User: The target is a DUF3253 domain-containing protein from Acetobacteraceae: MTSPSNADLSAEILRLATEAGPGKSISPSDVAQALAPPNQETDEKELWRGLLNRVRKVALALQAEGRIDILRKGKPVPAEEVRGVIRLRIRETA

The starting nanobody, numbered sequentially along its chain, is: EVQLLESGGGEVQPGGSLRLSCAASGFKQITHGGSWYRQAPGKQREWVSHILSSGSTYYAESVKGRFTISRDNAKNTLYLQMSSLRAEDTAVYYCARRTFEDGRLETVWGQGTLVTVKP

What is the site like?

Model: It is largely helical, mixing charged target residues such as D8, R15, E19 and D30 with nonpolar ones such as A11, L16, A34 and L35, bordered by loops. All structures and outcomes here are model predictions, and experiments might show something different.

User: What do R98E and F100Y do in the binder's CDR3?

Model: This mutant is a poorer predicted binder than the start. The edits reverse a charge and add a hydroxyl, but neither design is placed reliably on the target, so contacts cannot explain the result.

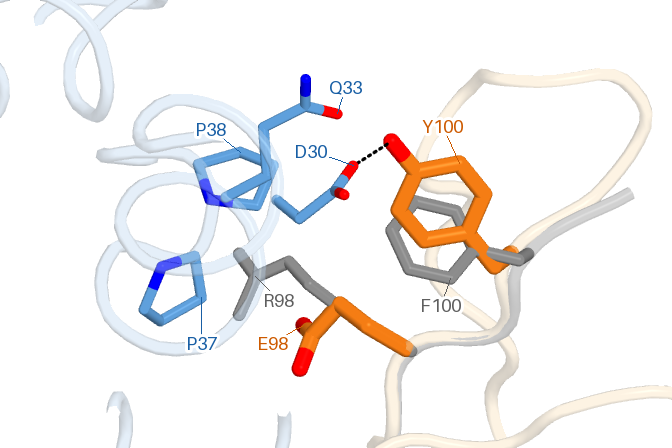
R98E and F100Y near target D30, Q33 and P37, with the old binder laid onto the new pose (old side chains gray, new orange, target residues blue). Throughout, dashed lines are the polar contacts of just the one model drawn; the text follows the consensus of the predictions, so the two can differ.

User: What about S54W in CDR2 with F100K?

Model: The pair comes out behind the start in the prediction. It adds bulk to CDR2 and positive charge to CDR3, and the binding arrangement remains uncertain.

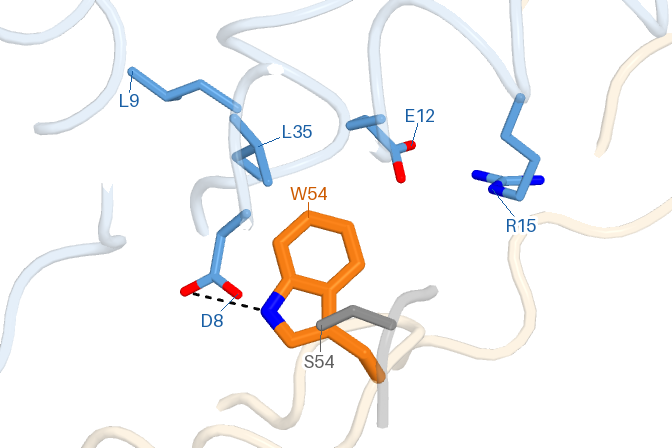
S54W near target D8, E12 and R15.

User: And Y58L in CDR2 with G103Y in CDR3?

Model: These edits are computed to be unfavorable against the start. One loop loses a ring and the other trades flexible glycine for one, again without a dependable pose to interpret.

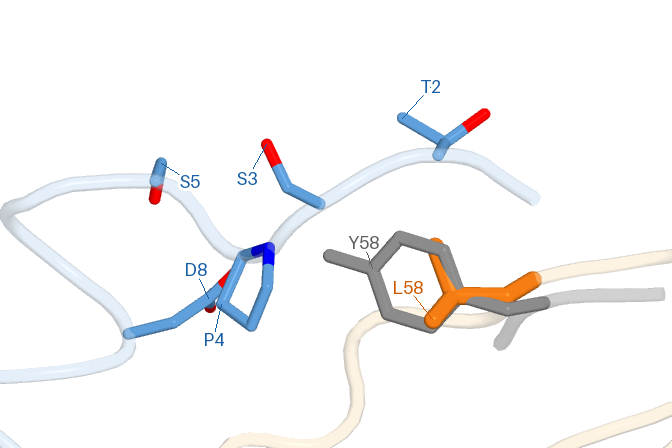
Y58L near target T2, P4 and D8.

User: How about L52I in CDR2 with A96Y and R98S in CDR3?

Model: By the model, this mutant is less likely to bind than the start. Its placement is also too uncertain to suggest why.

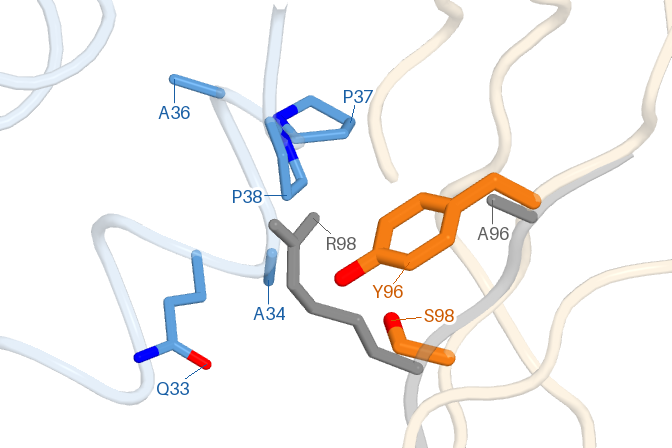
R98S and A96Y near target Q33, A34 and P37.

User: What happens with H32V in CDR1 and S53I in CDR2?

Model: The mutant comes out far ahead in the prediction and becomes the current lead, carrying both edits forward. A defined pose emerges, with binder I53 against target A11 and R15, while binder V32 has no consistent contact. Isoleucine plausibly suits the alanine methyl and the hydrocarbon stretch of arginine, though either edit could be responsible.

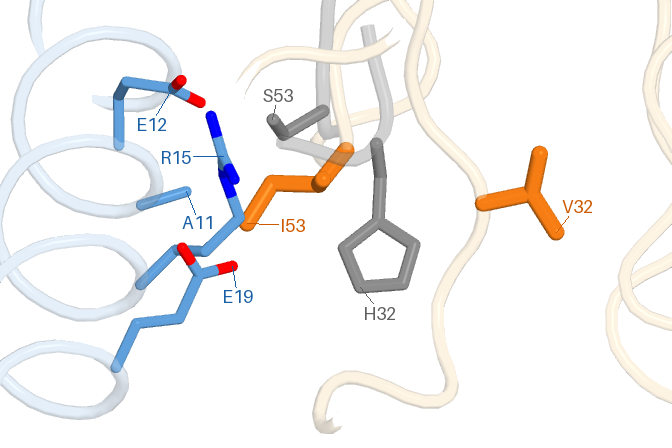
S53I and H32V near target A11, R15 and E19.

User: From there, what do I53K and F100Y do?

Model: They make a far poorer predicted binder, with no reliable pose. In the current lead, F100 rests against target A20, I26 and D30 and makes a backbone hydrogen bond to target E19. Tyrosine may fit there badly, or binder K53 may be repelled by target R15.

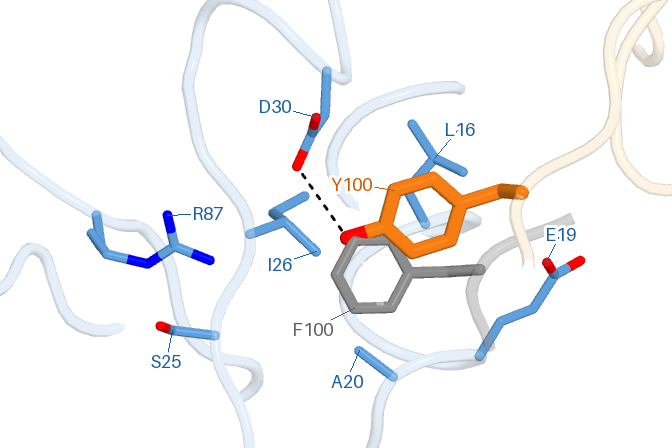
F100Y near target E19, A20, I26 and D30.

User: And L52F with F100I?

Model: This mutant is more likely to bind, by the model, and becomes the current lead. Binder F52 keeps leucine's contacts with target D8 and L35 and also reaches P4. Binder I100 keeps target A20, I26 and the E19 backbone bond, while trading charged D30 for nonpolar L16. Either edit may improve the hydrophobic fit. Elsewhere, binder Q29 gains a hydrogen bond to the target R15 backbone.

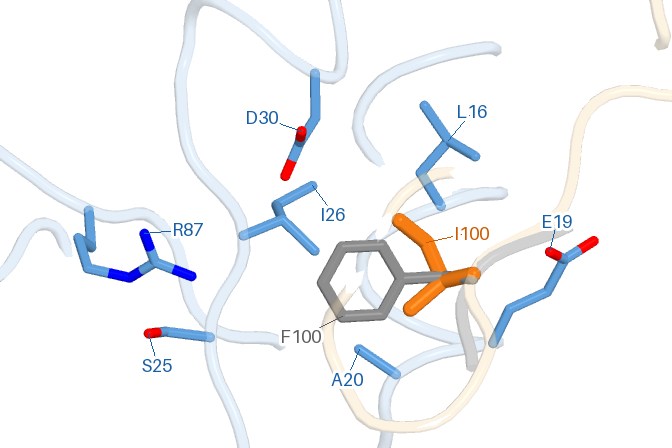
F100I near target L16, A20 and I26.

User: What about S54N and Y58W?

Model: They are computed to be strongly unfavorable. In the current lead, S54 and Y58 both hydrogen-bond to target D8. Binder N54 keeps its bond, but W58 bonds to the target T2 backbone instead. N54 also touches target A11 as binder I53 loses it, suggesting that larger side chains disturb how CDR2 sits.

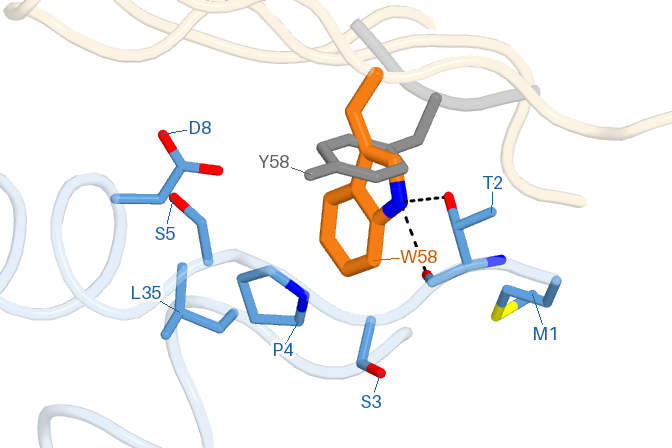
Y58W near target T2, S3, P4 and D8.

User: How do R98L and L105V fare in CDR3?

Model: They come out behind the current lead in the prediction. Binder L98 adds contacts with target L16 and L35 but loses arginine's hydrogen bond to the target Q33 backbone. Binder V105 leaves target Q33 for L16 and I26, while binder I100 loses I26. The new nonpolar contacts may not repay what they displace.

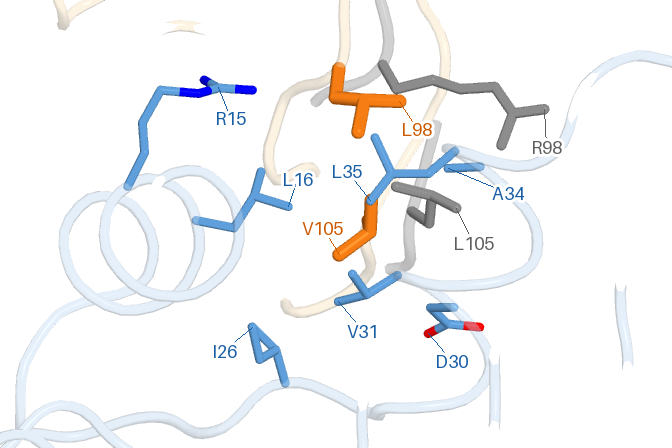
R98L and L105V near target L16, I26, D30 and A34.

User: What about S56R in CDR2, with R98S and D102I in CDR3?

Model: That mutant is a poorer predicted binder. Binder R56 replaces serine's hydrogen bond to target D8 with a salt bridge, but binder Y58 loses its own D8 bond. Binder S98 gives up the bond to target Q33, and binder I102 loses aspartate's faint contact with target K24. Those losses may outweigh the charge pairing.

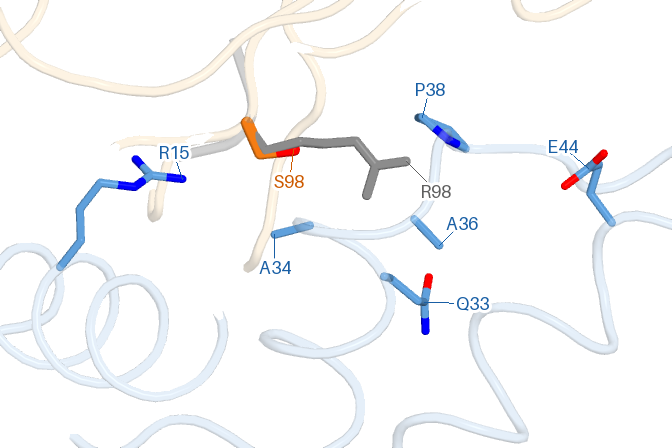
R98S near target R15, Q33 and A34.

User: And S54G, S56V and R98E together?

Model: By the model, this mutant is far less likely to bind, and its pose becomes uncertain. It removes two hydroxyls that bond to target D8 and replaces the arginine bonded to target Q33 with an acid. Any of these could unsettle the interface.

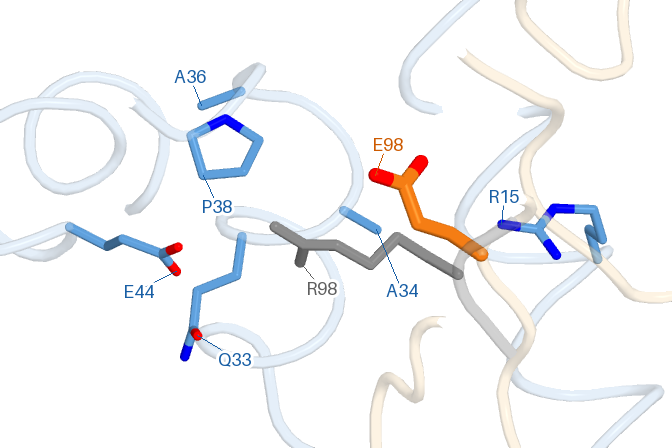
R98E near target R15, Q33 and A34, with the mutant laid onto the earlier design's pose.

User: What do I53H, Y58F and L105V give?

Model: They come out far behind in the prediction. Binder H53 hydrogen-bonds to target R15 but loses A11, binder F58 keeps target T2 but loses M1 and the D8 bond, and binder V105 keeps target D30 but loses Q33. All three give something up, so no single edit can be blamed.

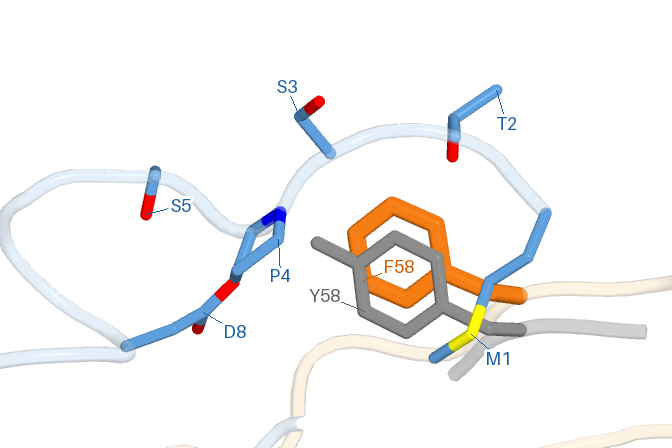
Y58F near target M1, T2 and D8.

User: How about S54F with I100V?

Model: This is a far poorer predicted binder than the current lead. Binder F54 lies against target A7 and A11 but cannot hydrogen-bond to D8, and binder Y58 loses its D8 bond too. Since binder V100 retains isoleucine's contacts, stripping partners from that aspartate seems the likelier cause.

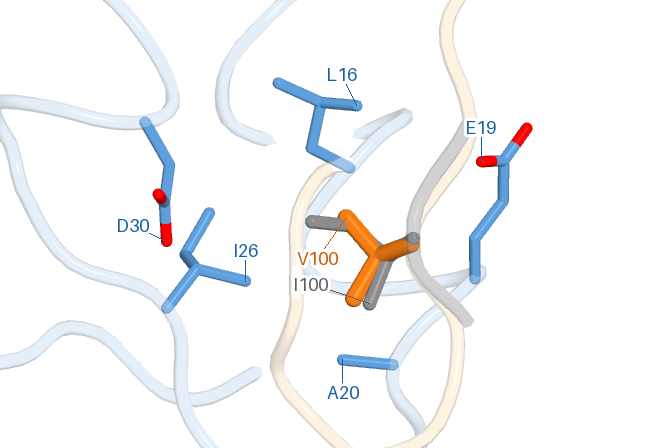
I100V near target L16, A20 and I26.

User: What about T31D in CDR1, with S54T and Y58F?

Model: The combination is computed to be favorable and becomes the current lead. Binder T54 preserves the hydrogen bond to target D8, while binder F58 gives up its own and lies along target T2, S3 and P4. Binder position 31 has no lasting contact before or after. In CDR3, G103 and L105 gain backbone hydrogen bonds to target R87 and D30, respectively. Y58F thus appears in both a gain and a loss, so its companions seem to matter.

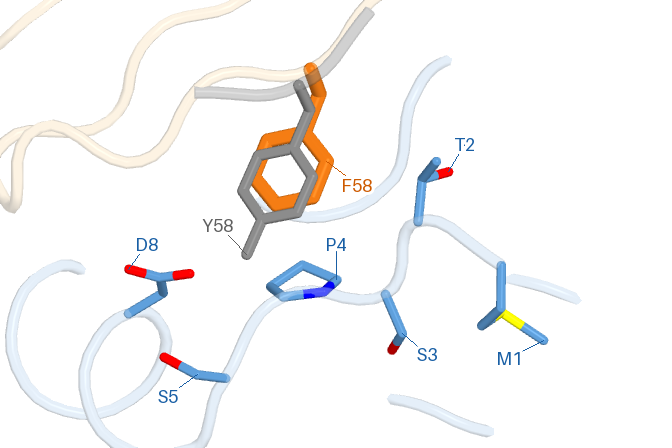
Y58F near target T2, S3, P4 and D8.

User: And I53M with F58V?

Model: The mutant is less likely to bind, by the model. Binder M53 still meets target A11 and R15, but the smaller V58 reaches only target T2. Binder S56 loses its bond to target D8, and both new CDR3 backbone bonds disappear. A ring at 58 may help hold the whole pose.

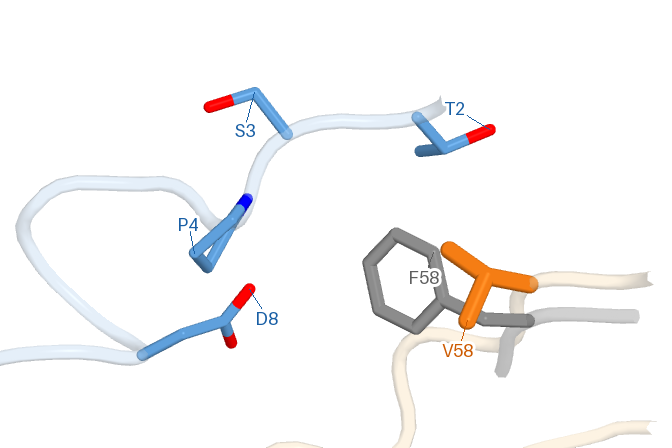
F58V near target T2, S3 and P4.

User: What do I100V and L105V do together?

Model: They come out behind the current lead in the prediction. Binder V100 keeps its nonpolar neighbors but loses the backbone bond to target E19. Binder V105 loses target Q33, A34 and the backbone bond to D30. The shorter side chains probably seat CDR3 less well.

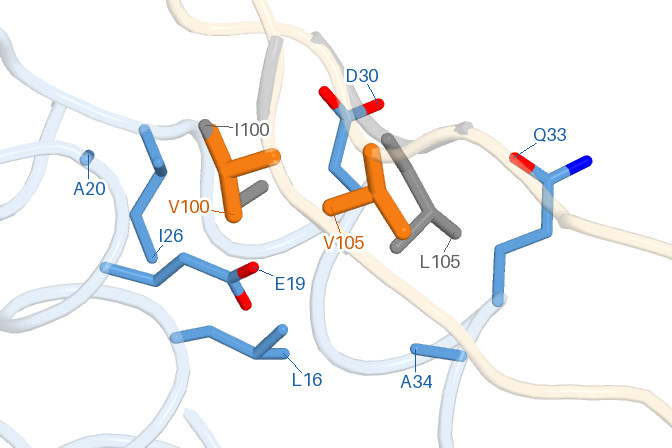
I100V and L105V near target L16, E19, D30 and Q33.

User: Which design is best overall?

Model: The one carrying T31D, H32V, L52F, S53I, S54T, Y58F and F100I. It is a far better predicted binder than the start, with moderate confidence in its modelled interface.

Its sequence is: EVQLLESGGGEVQPGGSLRLSCAASGFKQIDVGGSWYRQAPGKQREWVSHIFITGSTFYAESVKGRFTISRDNAKNTLYLQMSSLRAEDTAVYYCARRTIEDGRLETVWGQGTLVTVKP

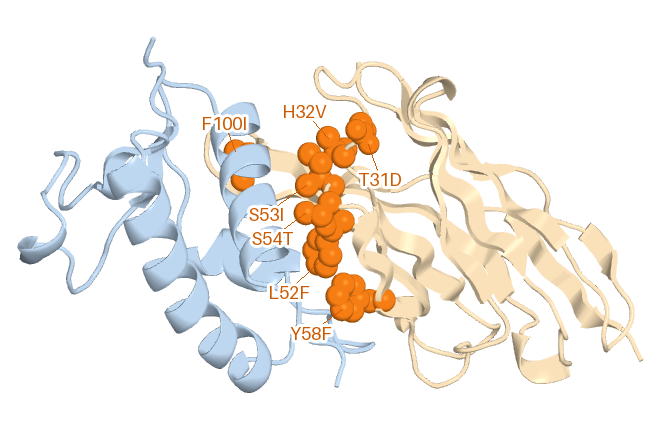
The whole final complex, with the target pale blue, the binder pale orange and side chains that differ from the start as orange spheres.

User: What does this target want from a binder?

Model: In CDR2, the predictions favor small hydroxyl side chains, T54 and S56, bonding to target D8. Nonpolar binder residues surround them: F52 against target P4, D8, E12 and L35, I53 against target A11 and R15, and F58 along target T2 to P4.

In CDR3, they favor I100 against target L16, A20 and I26, L105 against target D30, Q33 and A34, and R98 beside target A34, with backbone bonds to target R15, E19, D30 and R87. Binder Q29 and V32 also meet target R15, and framework Y37, E46 and W47 meet target P38, Q40 and P37, respectively.

Because the edits come in groups, individual preferences are inferences. With that limit, the predictions favor avoiding charged or polar residues at binder position 53, loss of the hydroxyls at 54 and 56, tryptophan or small aliphatic residues at 58, replacement of R98, and shortening 100 or 105 to valine.